# Designing a minibinder against an SLH domain-containing protein

The target was a bacterial SLH domain-containing protein.

Target sequence: MRLPAVLLLLFTVGCGRKEIKPPPPPPDERLLEILSSPSIKRGDLVYLFEKFLGKNLLHPFPDGKLHPEEPVNRVCFAIELLRIVVEHGLPAVPEDTIEIKDITPEFYAYLPVKLVVGSGLMELKNGLFLPFEPLSGADAVNSIKKLKELWEK

Starting minibinder: MKLTIKVKDFNPQTGRLEVEAKGDNEEPKKIIFENGNYPKDFRKVIKEVTAEYDDNNLKLKIIGKEIDFSFLLFILIQGAILGLDVEIEVELE

Computed backbone of the complex, before any changes:
């Protein structure tokens, strides 16, 4: 017998007491910083993908590098979300009746924007998409959580 | 007549597209589109499209009498958005 019976008995006796709650995990300071940011960078997206989805899904630029210090605007994020949805066959079902006041069919990223807004992955701001505005950390986290929900279906 | 068009660079934050276009017996030329606005109606000009997809490379061969450049631009931009290496070979009958 590799484990003494006394040690097993101590485990059994421990079950007769109130269980001690484990200490709460320390706050995620990086996540809190991202959530408060009005303008995140590509490195912040790498962190968020790892945190919520267990691996980085951000595509490198054509030079093969991620460029973690480069800012992200809303249209670039919509393009990334479309690429992820297509590459992984995710069930992003767009609602085709949603009006987007600042996006016309001639816009180069019309299809990515229609997908992410119509499926609820990204939100309009007073009926506007605002494609060239910076991506806020709060918006990025909200979108990545919704992406995680699609993955779990 | 044969025209080959290949995407060289795409900026998803601005929509800027750089392509290299080469006609028969001509030097390649770079063409820059600052954004990808394009017309909607190009259905009548195409008779045949064949596609080869291998290792993130998409090669299209398009045959027709009148091929609208805005259609080629649309395909190049969609491929760039998806992160594909896109090359189009156009042959006019």
């Amino acid at each position: 017998m590799r484990l003494p019976a006394v040690l097993l008995l101590l485990f059994t006796v421990g079950c007769g007491r109130k269980e001690i709650k484990p200490p709460p995990p320390p706050p995620d300071e990086r996540l809190l910083e991202i959530l408060s940011s009005p303008s995140i960078k590509r490195g912040d997206l790498v962190y968020l993908f790892e945190k919520f989805l267990g691996k980085n899904l951000l595509h490198p630029f054509p030079d093969g590098k991620l460029h973690p210090e480069e800012p992200v605007n809303r249209v670039c994020f919509a393009i990334e979300l479309l690429r992820i949805v297509v590459e992984h066959g995710l069930p992003a079902v767009p609602e085709d009746t949603i009006e987007i006041k600042d996006i016309t069919p001639e816009f180069y990223a019309y299809l990515p924007v229609k997908l992410v807004v119509g499926s609820g992955l990204m939100e309009l701001k007073n009926g506007l998409f605002l494609p060239f505005e910076p991506l806020s950390g709060a918006d990025a986290v909200n979108s990545i959580k919704k992406l995680k929900e699609l993955w779990e279906k | 007549m044969k025209l080959t068009i290949k995407v060289k660079d795409f900026n998803p934050q601005t929509g800027r597209l750089e392509v290299e276009a080469k006609g028969d017996n001509e030097e390649p030329k770079k063409i820059i589109f600052e954004n990808g606005n394009y017309p909607k109606d190009f259905r009548k000009v195409i008779k045949e499209v064949t596609a080869e997809y291998d290792d993130n490379n998409l090669k299209l061969k398009i045959i027709g009498k009148e091929i609208d450049f805005s259609f080629l631009l649309f395909i190049l931009i969609q491929g760039a958005i998806l992160g594909l290496d896109v090359e189009i070979e156009v042959e006019l009958e």

All structures and binding effects described here were predicted by computation rather than measured.

The first mutant combined P12W and G83D in the binder's loops. P12 had rested against target C76 and I79, its backbone hydrogen-bonded to target Y108, while G83 had grazed target R83. The mutant was predicted to be a far weaker binder than the starting design. It had no reliably modelled pose, so its contacts were unknown. Tryptophan may have been too bulky for the proline's place, though G83D could also have been responsible.

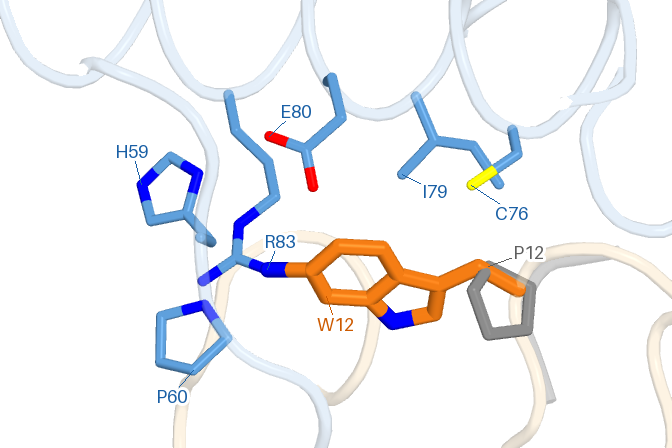
P12W beside target C76, I79, E80 and R83, with the old side chain in gray, the new one in orange and target residues in blue. Each close-up shows one of several predicted models, with close polar atoms joined by dashes; the text follows the consensus of the predictions, so the two can differ.

I75L changed a residue in the binder's helix that had no lasting contact with the target. Its predicted effect on binding was roughly nil, and the starting design stayed. Leucine did not engage the target either, which probably explained why exchanging these similar hydrophobic side chains mattered so little.

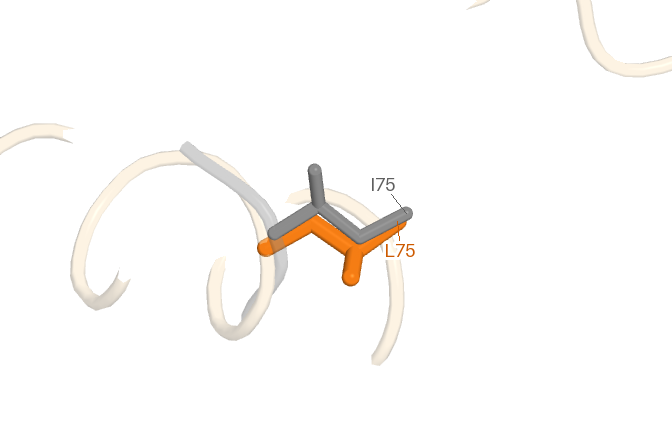
I75L, with no target residue near enough to draw.

Y38W and K40D came together in a binder loop. Y38 had brushed the target's loop from P105 to Y108, and K40 had lain against target P105 and E106. The pair was expected to leave the design less able to bind, and was dropped. W38 settled against target Y108, but D40 lost the lysine's contacts. A negative charge near the acidic target E106 may have been unwelcome, although neither substitution was tested alone.

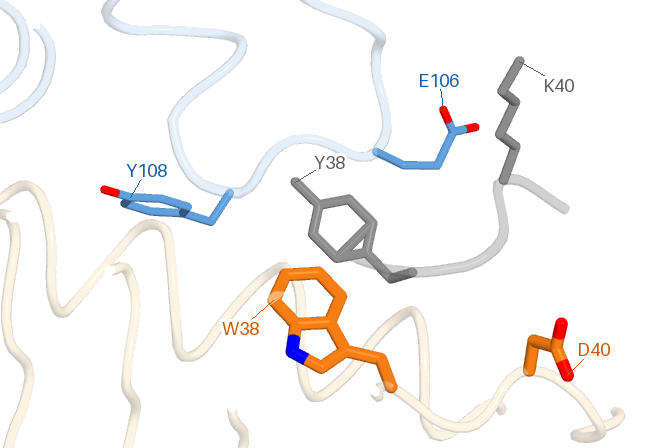
Y38W and K40D near target E106 and Y108, with the old binder laid onto the new pose.

L82K put a charge in the binder's helix, where leucine had lightly touched the target's own L82, R83 and V86. Predicted affinity fell far below that of the starting design, and no dependable pose emerged. Lysine plausibly suited neither the hydrophobic side chains there nor the positive charge of target R83.

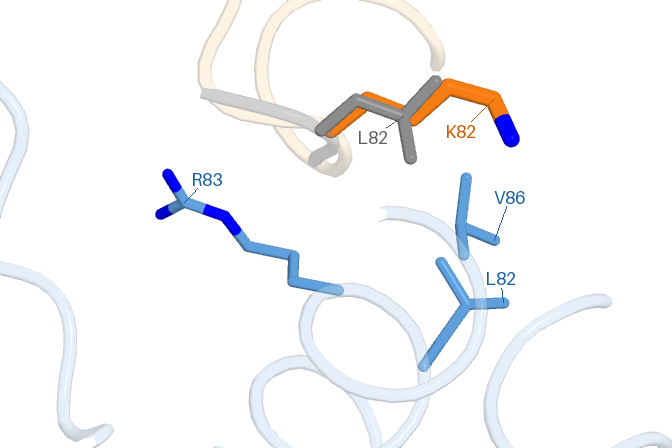
Binder substitution L82K beside target L82, R83 and V86.

The next mutant paired I81F with L82Q in the same helix. Binder I81 had nestled against target I79 and P112, and binder L82 had skimmed target L82, R83 and V86. The computed effect on binding was strongly detrimental, and the binder could not be placed with confidence. The aromatic ring may have crowded its site, or position 82 may again have missed its hydrophobic leucine.

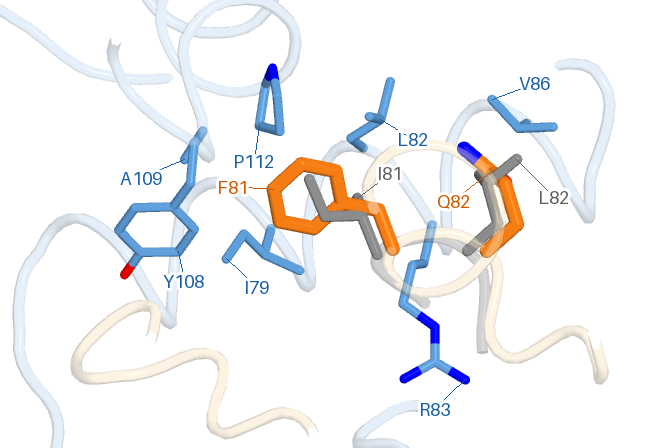
I81F and L82Q among target I79, L82, R83, V86 and P112.

T4I and I77T were also made on the starting design. T4, in the binder's first strand, had no persistent target contact, and I77, in its helix, had only grazed target Y108. Predicted binding was enhanced, and this mutant became the best design so far.

The substituted positions touched the target no more than before. However, binder Q78 gained a hydrogen bond to the backbone of target Y108, and binder I81 now leaned on that tyrosine too. The smaller threonine may have let the helix settle more closely, but its contribution could not be separated from that of T4I.

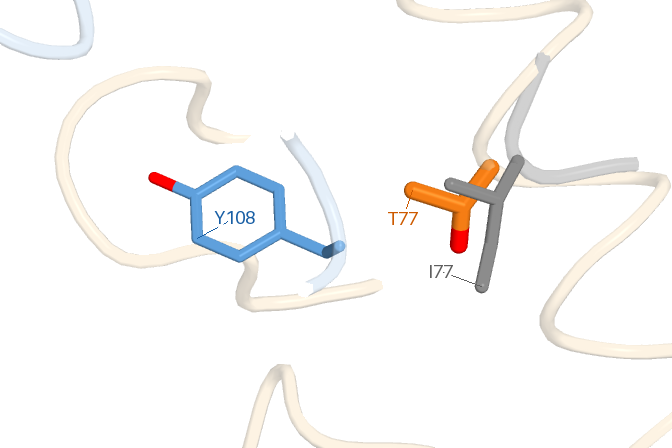
I77T next to target Y108.

With T4I and I77T carried forward, the next substitutions were P12L and F74H. Binder P12 still sat against target C76 and I79, while F74, in the binder's helix, had no regular partner on the target. This mutant was modelled as a much weaker binder than the best design so far.

L12 kept the backbone hydrogen bond to target Y108 but lay against target F61, I79 and R83. The backbones of binder A80 and I81 gained hydrogen bonds to target R83, while I81 lost its packing against target P112. Despite the added bonds, the binder seemed to have shifted into a poorer fit.

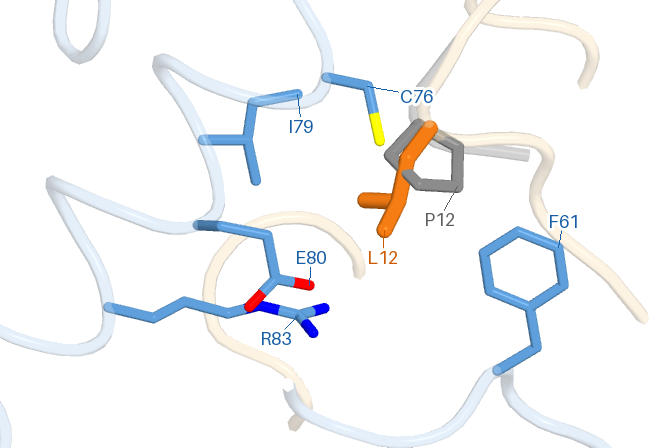
P12L among target F61, C76, I79 and R83.

P12R and F74V revisited the same binder positions, the proline against target C76 and I79 and the phenylalanine without a steady contact. The predicted effect on binding was highly unfavorable. R12 met target F61 and I79 and formed a salt bridge with target E80, but it also approached the positive target residues R42 and R83. Binder Q13 lost its hydrogen bond to the backbone of target N73. Repulsion and a disturbed loop may have outweighed the salt bridge, while the role of V74, still disengaged, was unclear.

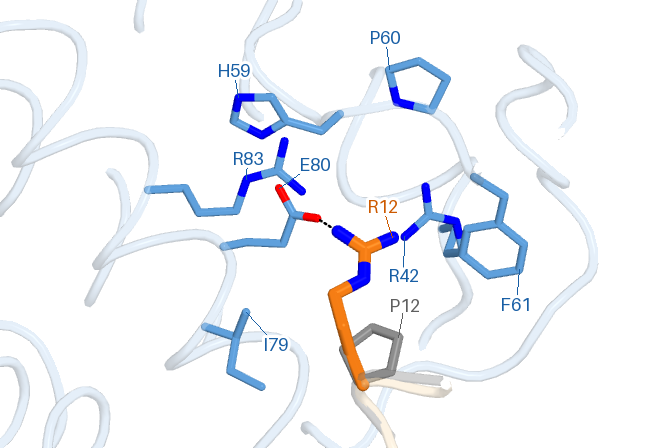
P12R near target R42, F61, I79, E80 and R83.

F10D and Y38F altered binder residues that both rested on target Y108 in the best design so far. F10 belonged to the first strand, and Y38 also shared a backbone-to-backbone hydrogen bond with target E106. The mutant was expected to be far less able to bind, and it yielded no trustworthy pose. Trading an aromatic ring for a small, charged aspartate was the more drastic change, but losing the hydroxyl of Y38 may also have mattered.

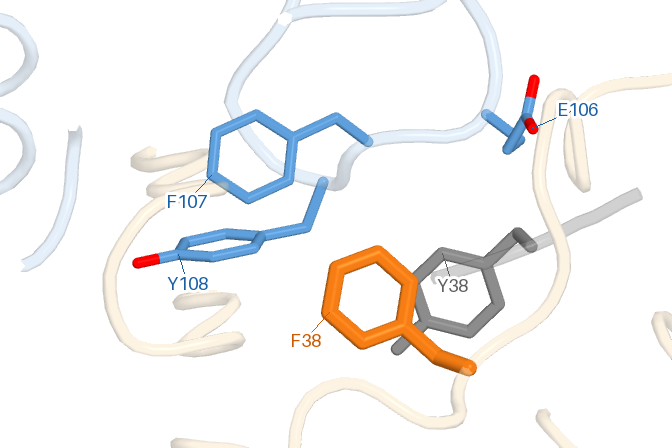
Y38F beside target E106, F107 and Y108, with the mutant laid onto the earlier design's pose.

P12D and I81V changed binder residues that both touched target I79. P12 had also contacted target C76 and Y108, and I81 had reached target Y108 and P112. Computed affinity was greatly diminished versus the best design so far, and the binding arrangement was uncertain. Aspartate probably matched the nonpolar patch poorly, and the shorter valine may have left a gap.

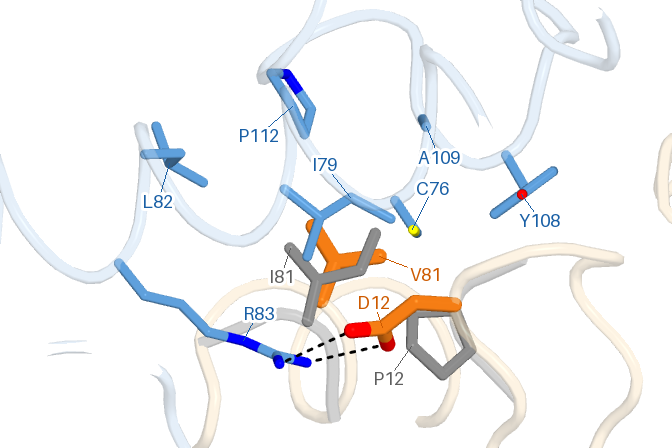
P12D and I81V with target C76, I79, Y108 and P112.

Q13I and T14K replaced neighbors in a binder loop. Q13 had hydrogen-bonded to target E70 and to the backbones of target P71 and N73, while lying against N73 and C76. T14 had only brushed target Y108 and F132. The modelled effect on binding was severely detrimental.

I13 touched target E70 and C76 and kept its own backbone's hydrogen bond to target N73, but the side-chain bonds were gone. K14 stayed as peripheral as the threonine. The loss of glutamine's amide, which can both donate and accept hydrogen bonds, was a plausible cause, though it was not tested separately.

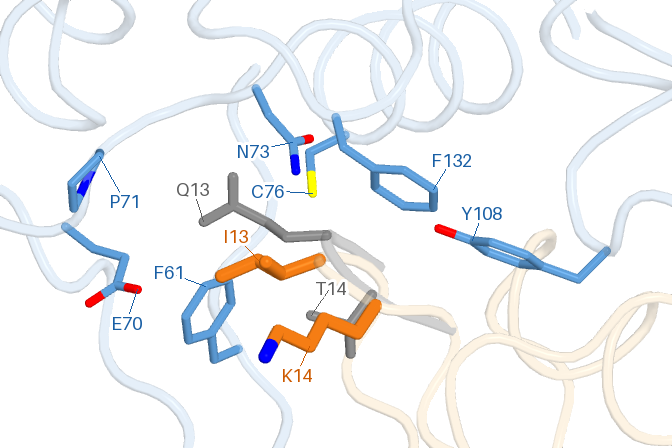
Q13I and T14K near target E70, P71, N73, C76, Y108 and F132.

F10Q and T77M both concerned target Y108, which binder F10 had pressed against and binder T77 had lightly touched. Predicted binding was sharply diminished, and no pose was reliable enough to show new contacts. Glutamine may have been a poor replacement for aromatic packing, and the long methionine may have crowded the space between the helix and the target.

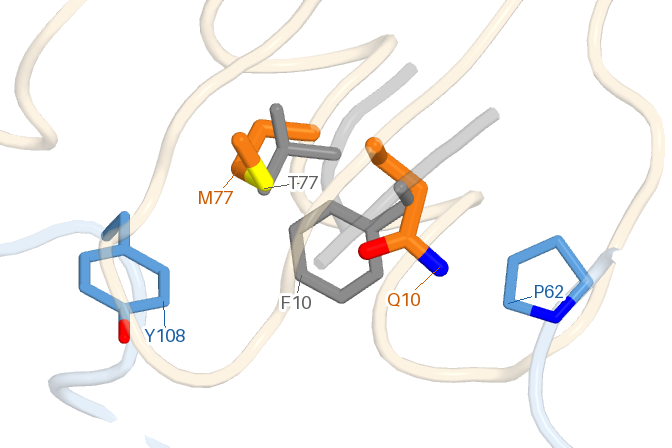
F10Q and T77M with target P62 and Y108.

L76A shortened a side chain in the binder's helix that had no sustained contact with the target. Built from the best design so far, this mutant was predicted to be the stronger binder, so L76A joined T4I and I77T. Alanine did not engage the target either, and the contacts did not explain the gain. A change in how the helix sat within the binder was one possibility.

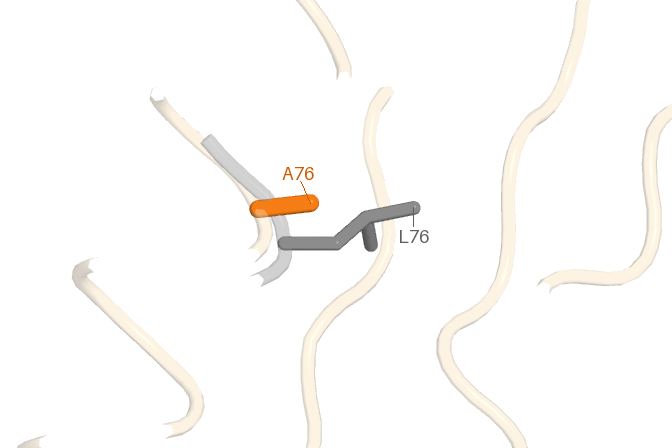
L76A, with no target residue close enough to appear.

N37Y and F74Y introduced tyrosines into a binder loop and the helix. At this stage N37 only grazed target E106 and F107, and F74 made glancing contact with target P105 and F107. The predicted effect on binding was favorable, and both substitutions were carried forward. Y37 lay against target E106 and F107, whereas Y74 had no lasting target contact. The broad ring at position 37 may have covered the target loop better than asparagine, although an indirect contribution from F74Y remained possible.

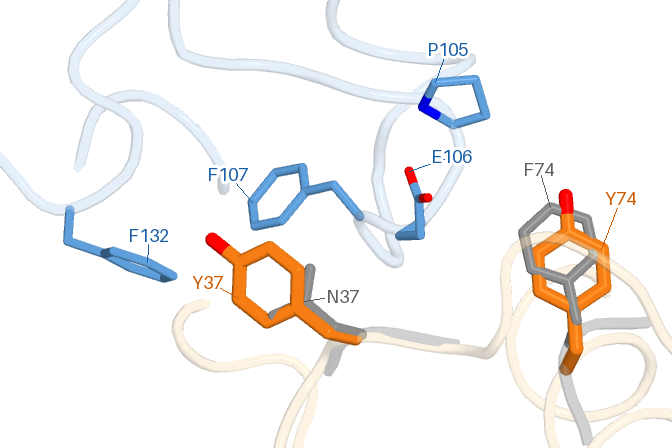
N37Y and F74Y near target P105, E106, F107 and F132.

Q78T changed the glutamine in the binder's helix that had hydrogen-bonded to the backbone of target Y108. The substitution was expected to leave the design much less able to bind, and it was not kept. T78 made no consistent target contact, though binder K40 gained packing against target P105. Threonine can form hydrogen bonds too, but it was probably too short to reach this one.

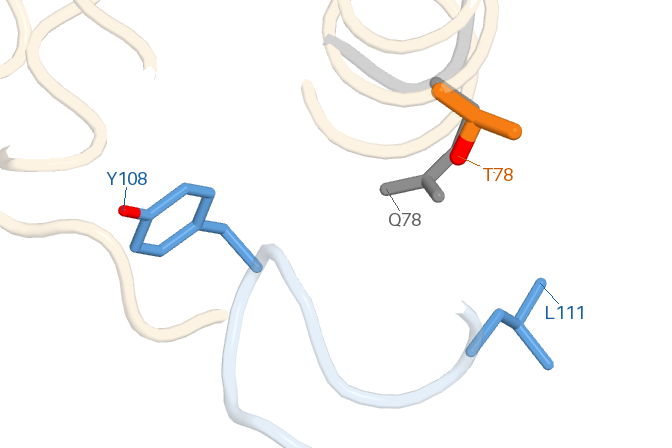
Q78T beside target Y108 and L111.

F10H and Y37R replaced the binder's phenylalanine against target Y108 and its tyrosine against target E106 and F107. Predicted affinity dropped far below that of the best design so far. H10 only skimmed target P62 and Y108. R37 retained contact with target F107 but not E106, despite their opposite charges. Both positions seemed to have lost useful packing, and their shares of the decline could not be separated.

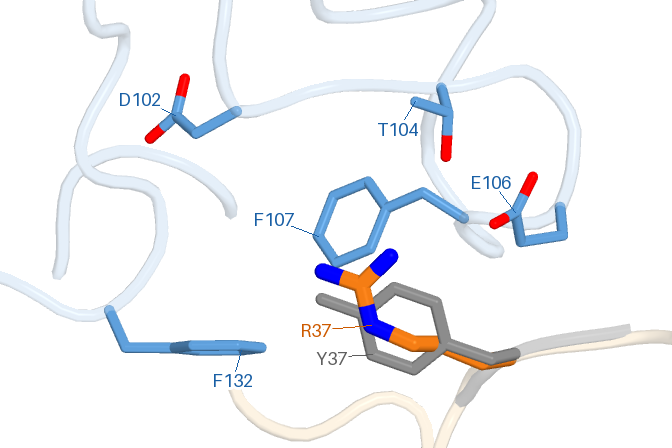
Y37R among target D102, T104, E106, F107 and F132.

The best design overall carried T4I, N37Y, F74Y, L76A and I77T. It was predicted to bind far better than the starting design, and its interface was modelled with confidence.

Final sequence: MKLIIKVKDFNPQTGRLEVEAKGDNEEPKKIIFENGYYPKDFRKVIKEVTAEYDDNNLKLKIIGKEIDFSFLLYIATQGAILGLDVEIEVELE

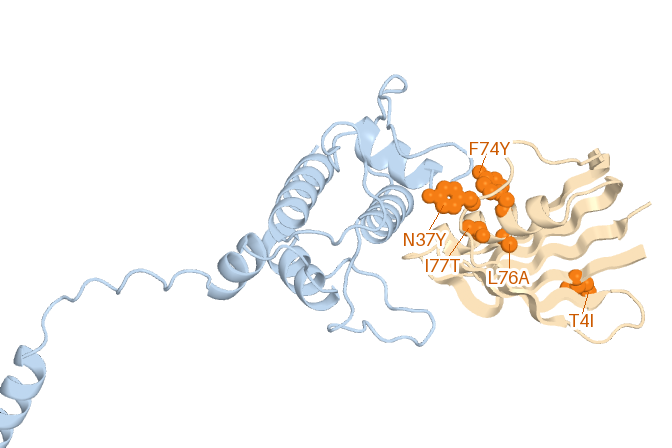
The whole final complex, with the target in pale blue, the binder in pale orange and side chains that differ from the start as orange spheres.

The predictions favored a binder that surrounded target Y108. In the final design, binder F10, Y38, T77 and I81 packed around it, and the backbones of binder P12, G15 and G36 hydrogen-bonded to it. The preferred side chains were phenylalanine at position 10, a small threonine at 77 and a glutamine at 78 long enough to reach the target backbone. Nearby, an aromatic tyrosine at binder position 37 covered target E106 and F107, with binder K40 also against E106.

On the target's helical surface, the predictions favored compact nonpolar residues: binder P12 against target C76 and I79, binder I81 against target I79 and P112, and leucine retained at binder position 82. Beside that surface, glutamine at binder position 13 supplied hydrogen bonds to the backbones of target P71 and N73. Away from direct contact, alanine was preferred to leucine at binder position 76.

The clearest things to avoid, each predicted from a single substitution, were lysine at binder position 82 and the short threonine at 78. Paired substitutions also argued against replacing binder P12 or Q13, putting polar residues at 10, resizing I81, or placing an acid at 40. Even a new salt bridge or extra hydrogen bonds did not rescue predicted binding in the mutants that disturbed this fit.